Mutating a minibinder against a bacterial nucleoid-associated protein

The surface that this minibinder covers on its target, a bacterial nucleoid-associated protein, is largely helical and rich in methionine, with lysines, glutamines and a few aromatic side chains mixed in. The 65-residue binder lies across it as two helices joined by a loop. Every structure and outcome here is a computed prediction, with nothing measured in a laboratory.

Target sequence: MFDKMKQMYQMKKLLEGMTSSEDYKGIKITVNGAMQVVSVQISPQARESKDLEKNMLKSINTAMLNIQKKMQKEMKSGNLNLPSM

Starting binder sequence: SERERMRAEGERIYYRIVELYMIVYNVLDDGPESRKTVNDSFAEIADLAVEITDAYFKVKAIDAS

Predicted complex (target, then binder):
Amino acid sequence: MFDKMKQMYQMKKLLEGMTSSEDYKGIKITVNGAMQVVSVQISPQARESKDLEKNMLKSINTAMLNIQKKMQKEMKSGNLNLPSM
Amino acid sequence: SERERMRAEGERIYYRIVELYMIVYNVLDDGPESRKTVNDSFAEIADLAVEITDAYFKVKAIDAS
């Protein structure tokens, strides 16, 4: 069991290393495979928009969707395997 | 003991992560319900990965003392 726990820690590190970025209306969100937002960049134009909060929500949700799609693709390609029992 | 408790917790978490992984692996389409299933499963995997990592380092620290 301790080896399986170590393997899951190593898997968490691999997921942290997988990233996806989404740039939406001047808001660039980067997320990782551990479901963490790792960077946020907001252009001067986006910062002054009346719709900033709405556009932020869209950008974050799109970035989270894209990393999930990337992880699912990597799983099915055999490039992201959990240890089997 | 604390070590045995952490090992038992790690075992429960490990099997749950494997189960969630298999749920995601078996999703074949991108319909709204399937996308929710994938999202919910990855969210739970992320939470459990933190828990099992914490358990791993606690056991490692006990073994090192």

Each variant makes one mutation in the template, meaning the best design so far, and is compared with it. The starting binder is the first template.

Q: What happens when the binder's Phe42, in the second helix, is changed to Trp?

A: The modelled interface deteriorates sharply. Phe42 sits against the target's Gln68, Met71 and Met75, whereas the Trp variant has no reliably predicted position on the target. Both side chains are aromatic, so the likely difficulty is fitting the larger double ring into this space.

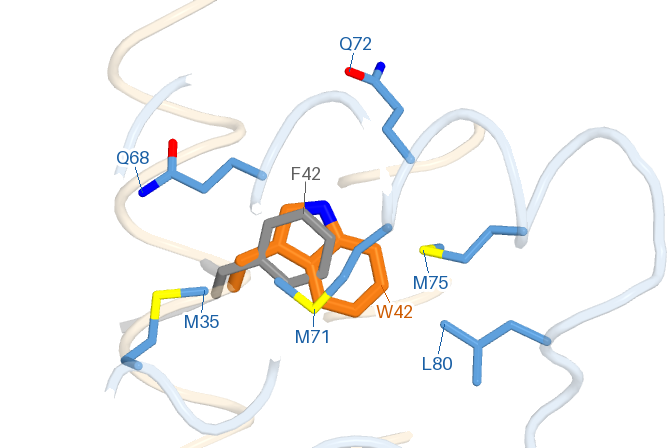
Phe42 to Trp, overlaid on the template's pose, with the old side chain gray, the new one orange and target residues, including Gln68, Met71 and Met75, blue. Throughout, dashed lines are the polar contacts of just the one model drawn; the text follows the consensus of the predictions, so the two can differ.

Q: How does Thr53 to Ile, further along the binder's second helix, fare?

A: The modelled interface deteriorates greatly. Thr53 rests on the target's Tyr9, and with Ile the binder's placement becomes uncertain. Ile keeps threonine's branching but is larger and lacks the hydroxyl, which suggests a site sensitive to exact shape or polarity.

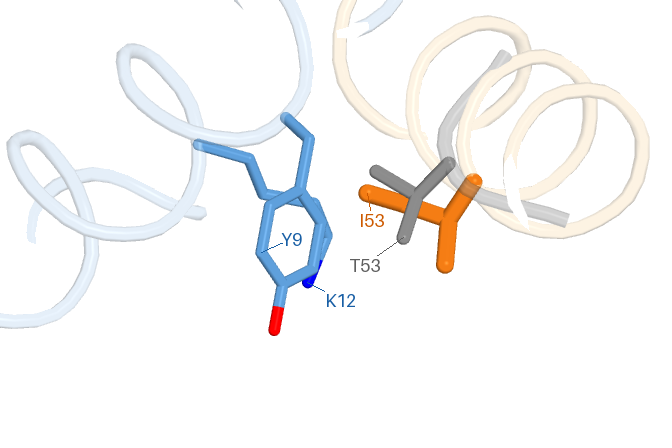
Thr53 to Ile, with the target's Tyr9 and Lys12.

Q: What is the effect of Gly10 to Met in the binder's first helix?

A: There is a large deterioration in the modelled interface. Gly10 only grazes the target's Met1 and Met5, and no dependable complex is predicted after the mutation. The absence of a side chain may leave room that this end of the target needs.

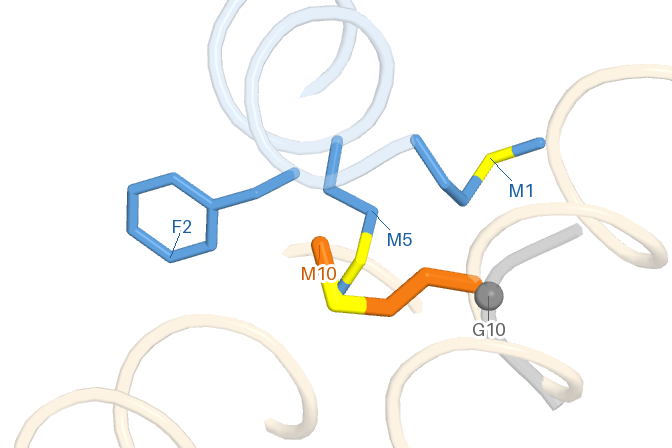
Gly10 to Met, overlaid on the template's pose, with the target's Met1, Phe2 and Met5.

Q: Near the end of the binder's second helix, what does Phe57 to Met do?

A: It makes the modelled interface deteriorate severely. Phe57 lies against the target's Tyr9, while the Met variant cannot be placed with confidence. Methionine is also hydrophobic, but its flexible chain is probably a poor substitute for a flat ring meeting another ring.

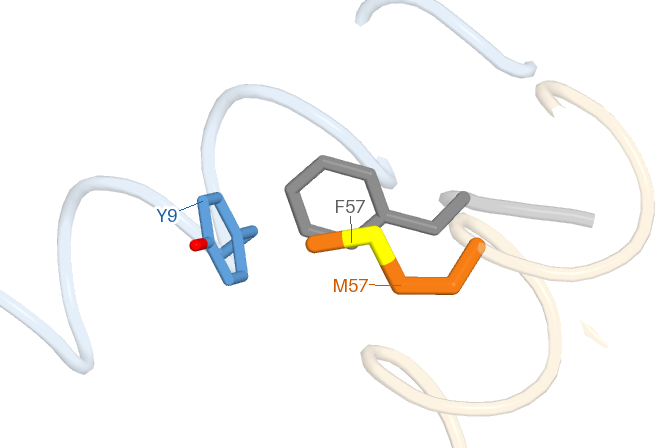
Phe57 to Met, with the target's Tyr9.

Q: What follows from Tyr21 to Ser in the binder's first helix?

A: The modelled interface deteriorates by a wide margin. Tyr21 contacts the target's Met75 and Leu82 and forms a hydrogen bond with the backbone of target Leu80. With Ser, the predicted arrangement is unreliable, plausibly because so short a side chain cannot cover the hydrophobic surface that the ring covers.

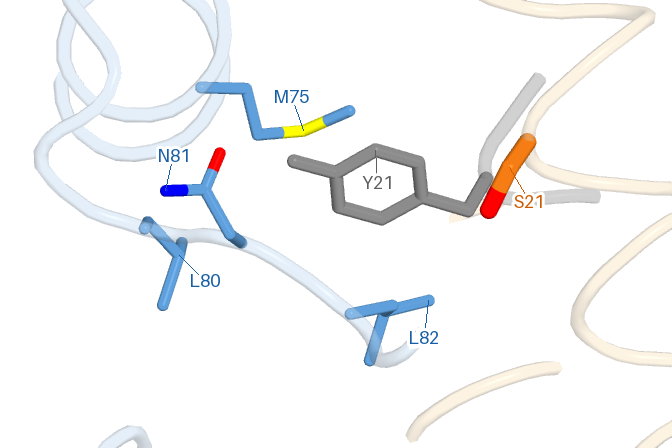
Tyr21 to Ser, overlaid on the template's pose, with the target's Met75, Leu80 and Leu82.

Q: One turn further along, how does the binder respond to Tyr25 to Thr?

A: The modelled interface deteriorates. Tyr25 leans on the target's Met75, and its backbone forms a hydrogen bond with target Lys76. The Thr variant has no well-defined position on the target. Since Thr offers the same backbone groups, the cause may be the missing ring or threonine's poorer fit in a helix.

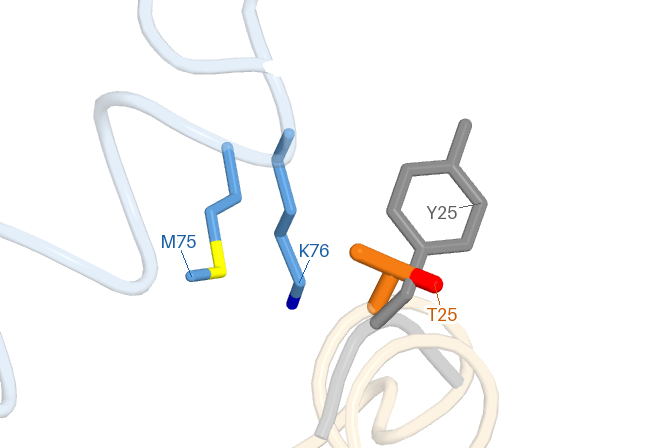
Tyr25 to Thr, with the target's Met75 and Lys76.

Q: Back in the binder's second helix, what comes of Phe57 to Leu?

A: The modelled interface deteriorates, though less than with Met. The ring that meets the target's Tyr9 is gone, and the complex is again uncertain. That two hydrophobic replacements both fall short suggests that aromatic shape matters here.

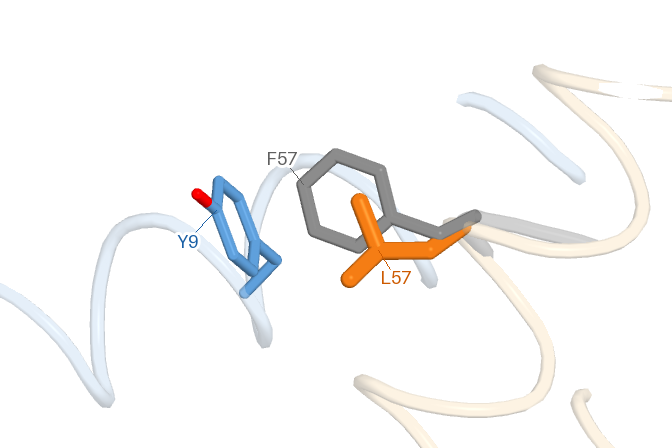
Phe57 to Leu, with the target's Tyr9.

Q: What does Glu11 to Leu do in the binder's first helix?

A: The modelled interface deteriorates steeply. Glu11 lies against the target's Met1, and the Leu variant yields no trustworthy placement. Leucine would ordinarily suit a methionine neighbour, so this contact does not explain the result.

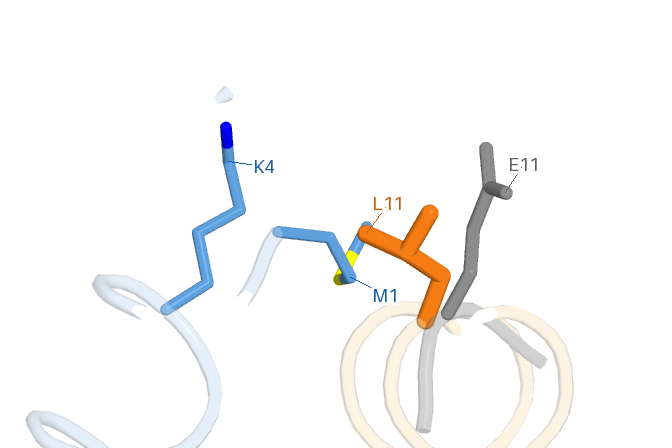
Glu11 to Leu, overlaid on the template's pose, with the target's Met1 and Lys4.

Q: How does Tyr21 to Phe, in the binder's first helix, compare with the template?

A: The modelled interface improves, and this variant becomes the template. Phe21 keeps the contacts with the target's Met75 and Leu82, gives up the hydrogen bond to Leu80 and reaches Met11. The binder's Ile17 also picks up target Met11. Elsewhere, binder Arg7 loses its contact with target Met1, and binder Tyr14 loses its hydrogen bond to the backbone of target Pro83. Taken with the Ser variant, this suggests that the greasy patch around position 21 needs the ring and does better without the hydroxyl.

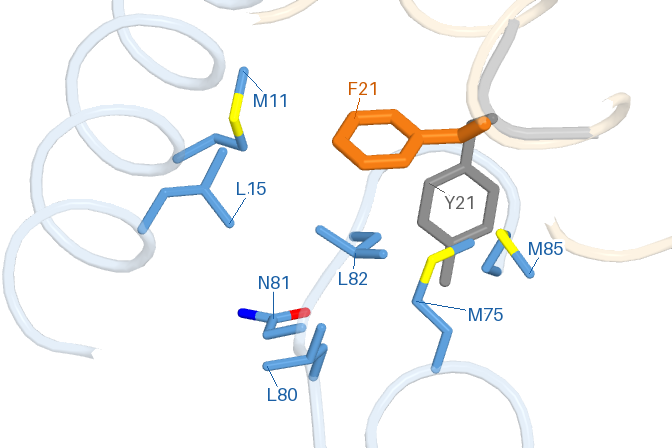
Tyr21 to Phe, with target residues including Met11, Met75, Leu80 and Leu82.

Q: With Phe21 in place, what is the effect of Thr53 to Ser in the binder's second helix?

A: The modelled interface deteriorates heavily. Thr53 touches the target's Tyr9, and with Ser no convincing complex emerges. Ser keeps the hydroxyl but drops a methyl group. As the larger Ile also fares badly, threonine's particular size and shape appear to fit this spot.

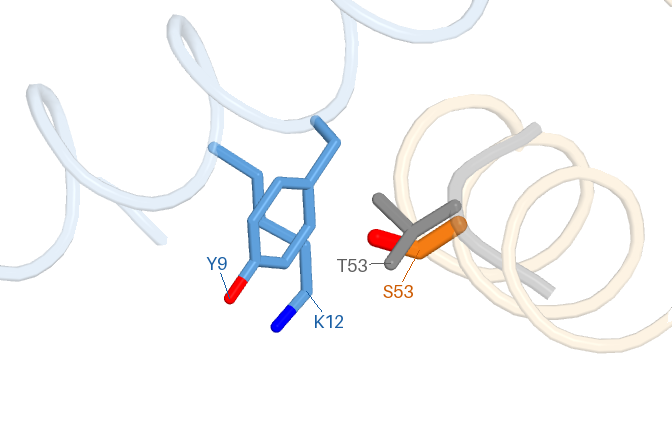
Thr53 to Ser, with the target's Tyr9 and Lys12.

Q: What happens with Ala43 to Phe in the binder's second helix?

A: The modelled interface improves greatly, and Phe43 joins Phe21 in the template. Ala43 has no consistent contact with the target, but Phe43 reaches the target's Met35. Its neighbours gain too, as binder Phe42 now meets target Met35 and binder Ala46 meets target Ala34. Aromatic rings pair well with methionine, and this one probably helps seat the helix against that loop of the target.

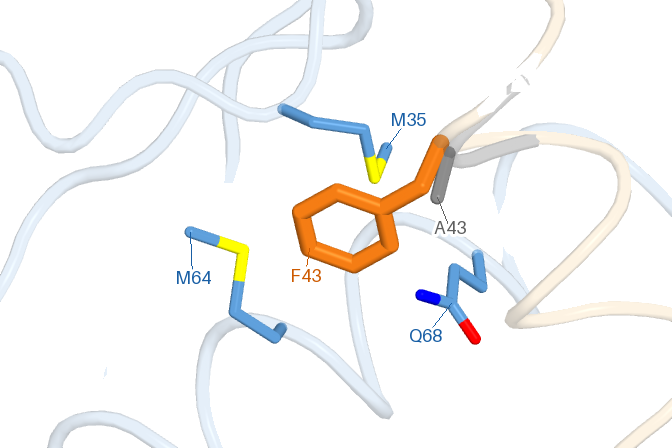
Ala43 to Phe, with the target's Met35, Met64 and Gln68.

Q: In the binder's first helix, how does Tyr14 to Gln turn out?

A: A large deterioration of the modelled interface follows. Tyr14 rests against the target's Lys4 and Met8, and the Gln variant's position is left in doubt. The hydrogen bond to target Pro83 is already absent from the template, so the likelier loss is the ring's broad packing surface.

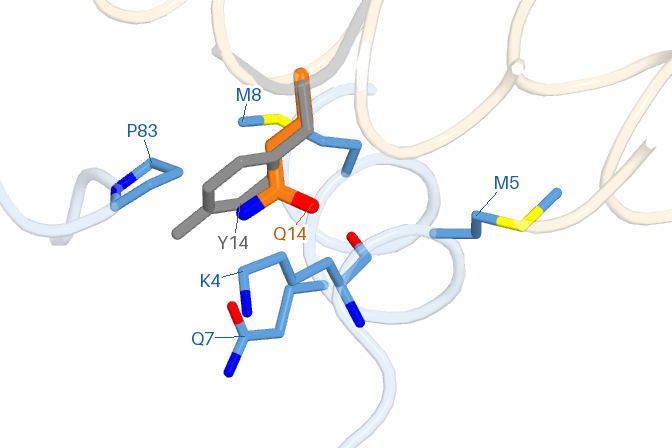
Tyr14 to Gln, overlaid on the template's pose, with target residues including Lys4, Met8 and Pro83.

Q: Near the start of the binder's first helix, what does Met6 to Leu do?

A: The modelled interface improves, so Leu6 is carried forward with Phe21 and Phe43. Both Met and Leu merely brush the target's Met5, but the adjacent binder Arg7 regains its contact with target Met1. The contacts at position 6 itself do not account for the gain. Leucine may steady this end of the helix.

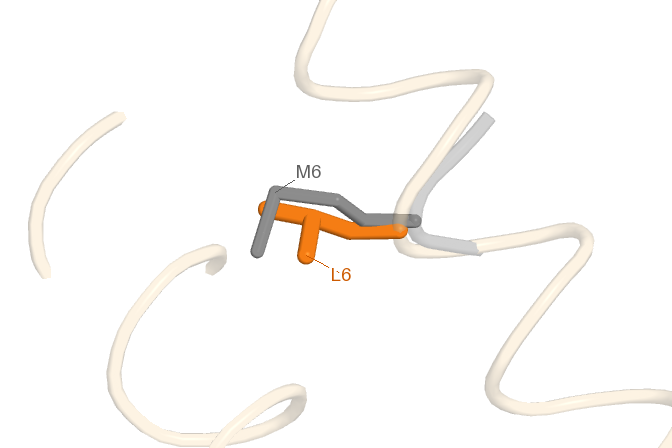
Met6 to Leu, with no target residue near enough to be drawn.

Q: What is the result of Asp30 to Gln in the loop between the binder's helices?

A: The modelled interface is essentially unchanged, and the template keeps Asp30. Asp makes only a glancing contact with the target's Lys69, and Gln has no steady partner, although binder Phe42 gains a contact with target Gln72. The negative charge at this position seems to contribute little.

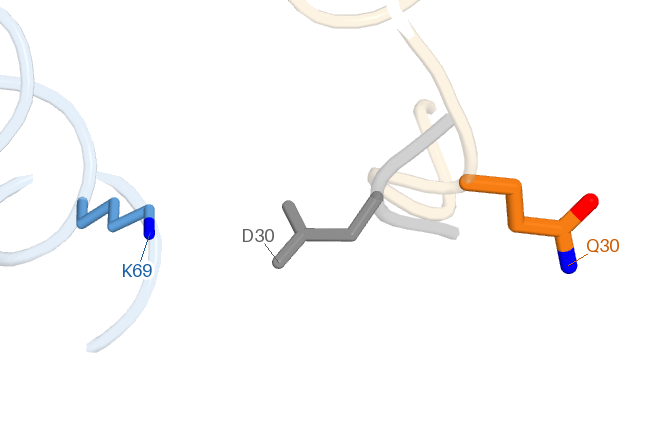
Asp30 to Gln, with the target's Lys69.

Q: How does Ile45 to Asn fare in the binder's second helix?

A: The modelled interface deteriorates sharply. Ile45 hardly reaches the target's Leu15, yet the Asn variant cannot be positioned reliably. So light a contact does not explain the size of the effect. Ile45 may support the binder's own fold, which polar Asn, a weak helix former, could disturb.

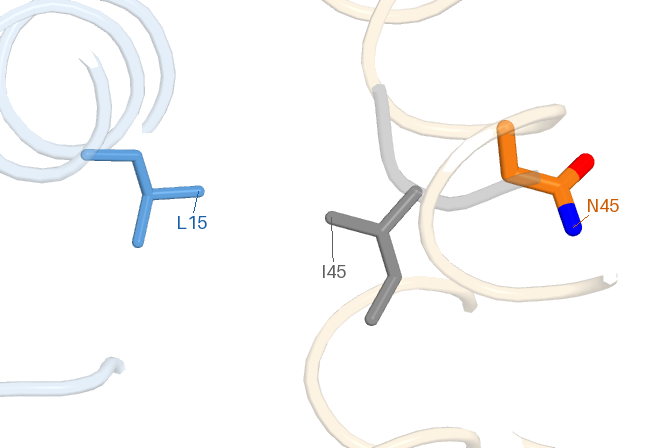
Ile45 to Asn, overlaid on the template's pose, with the target's Leu15.

Q: Toward the tip of the binder's second helix, what comes of Lys60 to Met?

A: The modelled interface stays about the same, and Lys60 remains in the template. Either side chain lies against the target's Phe2. The contact probably relies on a long, mostly nonpolar stem, which both provide, more than on charge.

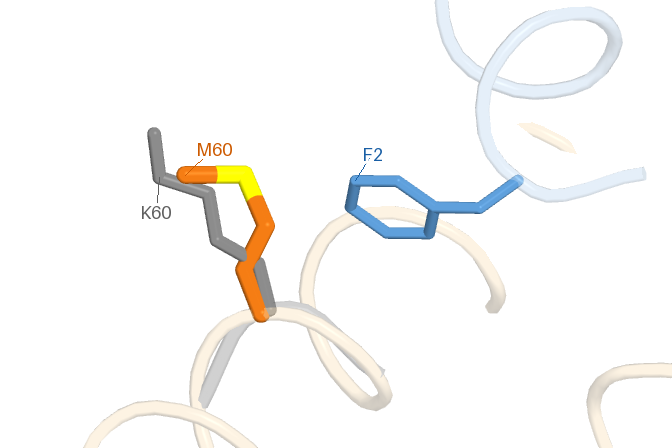
Lys60 to Met, with the target's Phe2.

The best design overall combines Met6 to Leu, Tyr21 to Phe and Ala43 to Phe. Its modelled interface is greatly improved over the start and is predicted with confidence.

Final binder sequence: SERERLRAEGERIYYRIVELFMIVYNVLDDGPESRKTVNDSFFEIADLAVEITDAYFKVKAIDAS

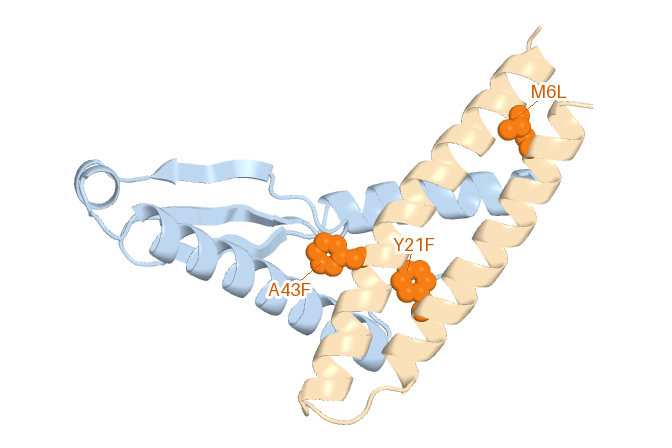
The whole final complex, with the target pale blue, the binder pale orange and the side chains that differ from the start as orange spheres.

Against this target, the predictions favor a binder that lays aromatic rings on methionine-rich surfaces. In the first helix, Tyr14 covers target Lys4 and Met8, Phe21 covers target Met11, Met75 and Leu82, and Tyr25 covers target Met75, Lys76 and Met85. In the second, Phe42 meets target Met35, Gln68, Met71 and Met75, with Phe43 adding a ring against Met35. Binder Thr53 and Phe57 attend to target Tyr9. Binder Tyr56 also packs in that region, and binder Arg35 and Asn39 form hydrogen bonds with target Gln72 and Gln68 respectively, though no variant tests these three.

The predictions also favor a close match of side chain to site in the binder: Phe over Tyr at 21, Phe over Trp at 42, Thr over Ile or Ser at 53, and Leu over Met at 6. Positions 30 and 60 tolerate the mutations tried. The changes to avoid are trading interface rings for nonaromatic side chains, putting a long side chain at Gly10, replacing Glu11 with Leu, and exchanging Ile45 for a polar residue such as Asn.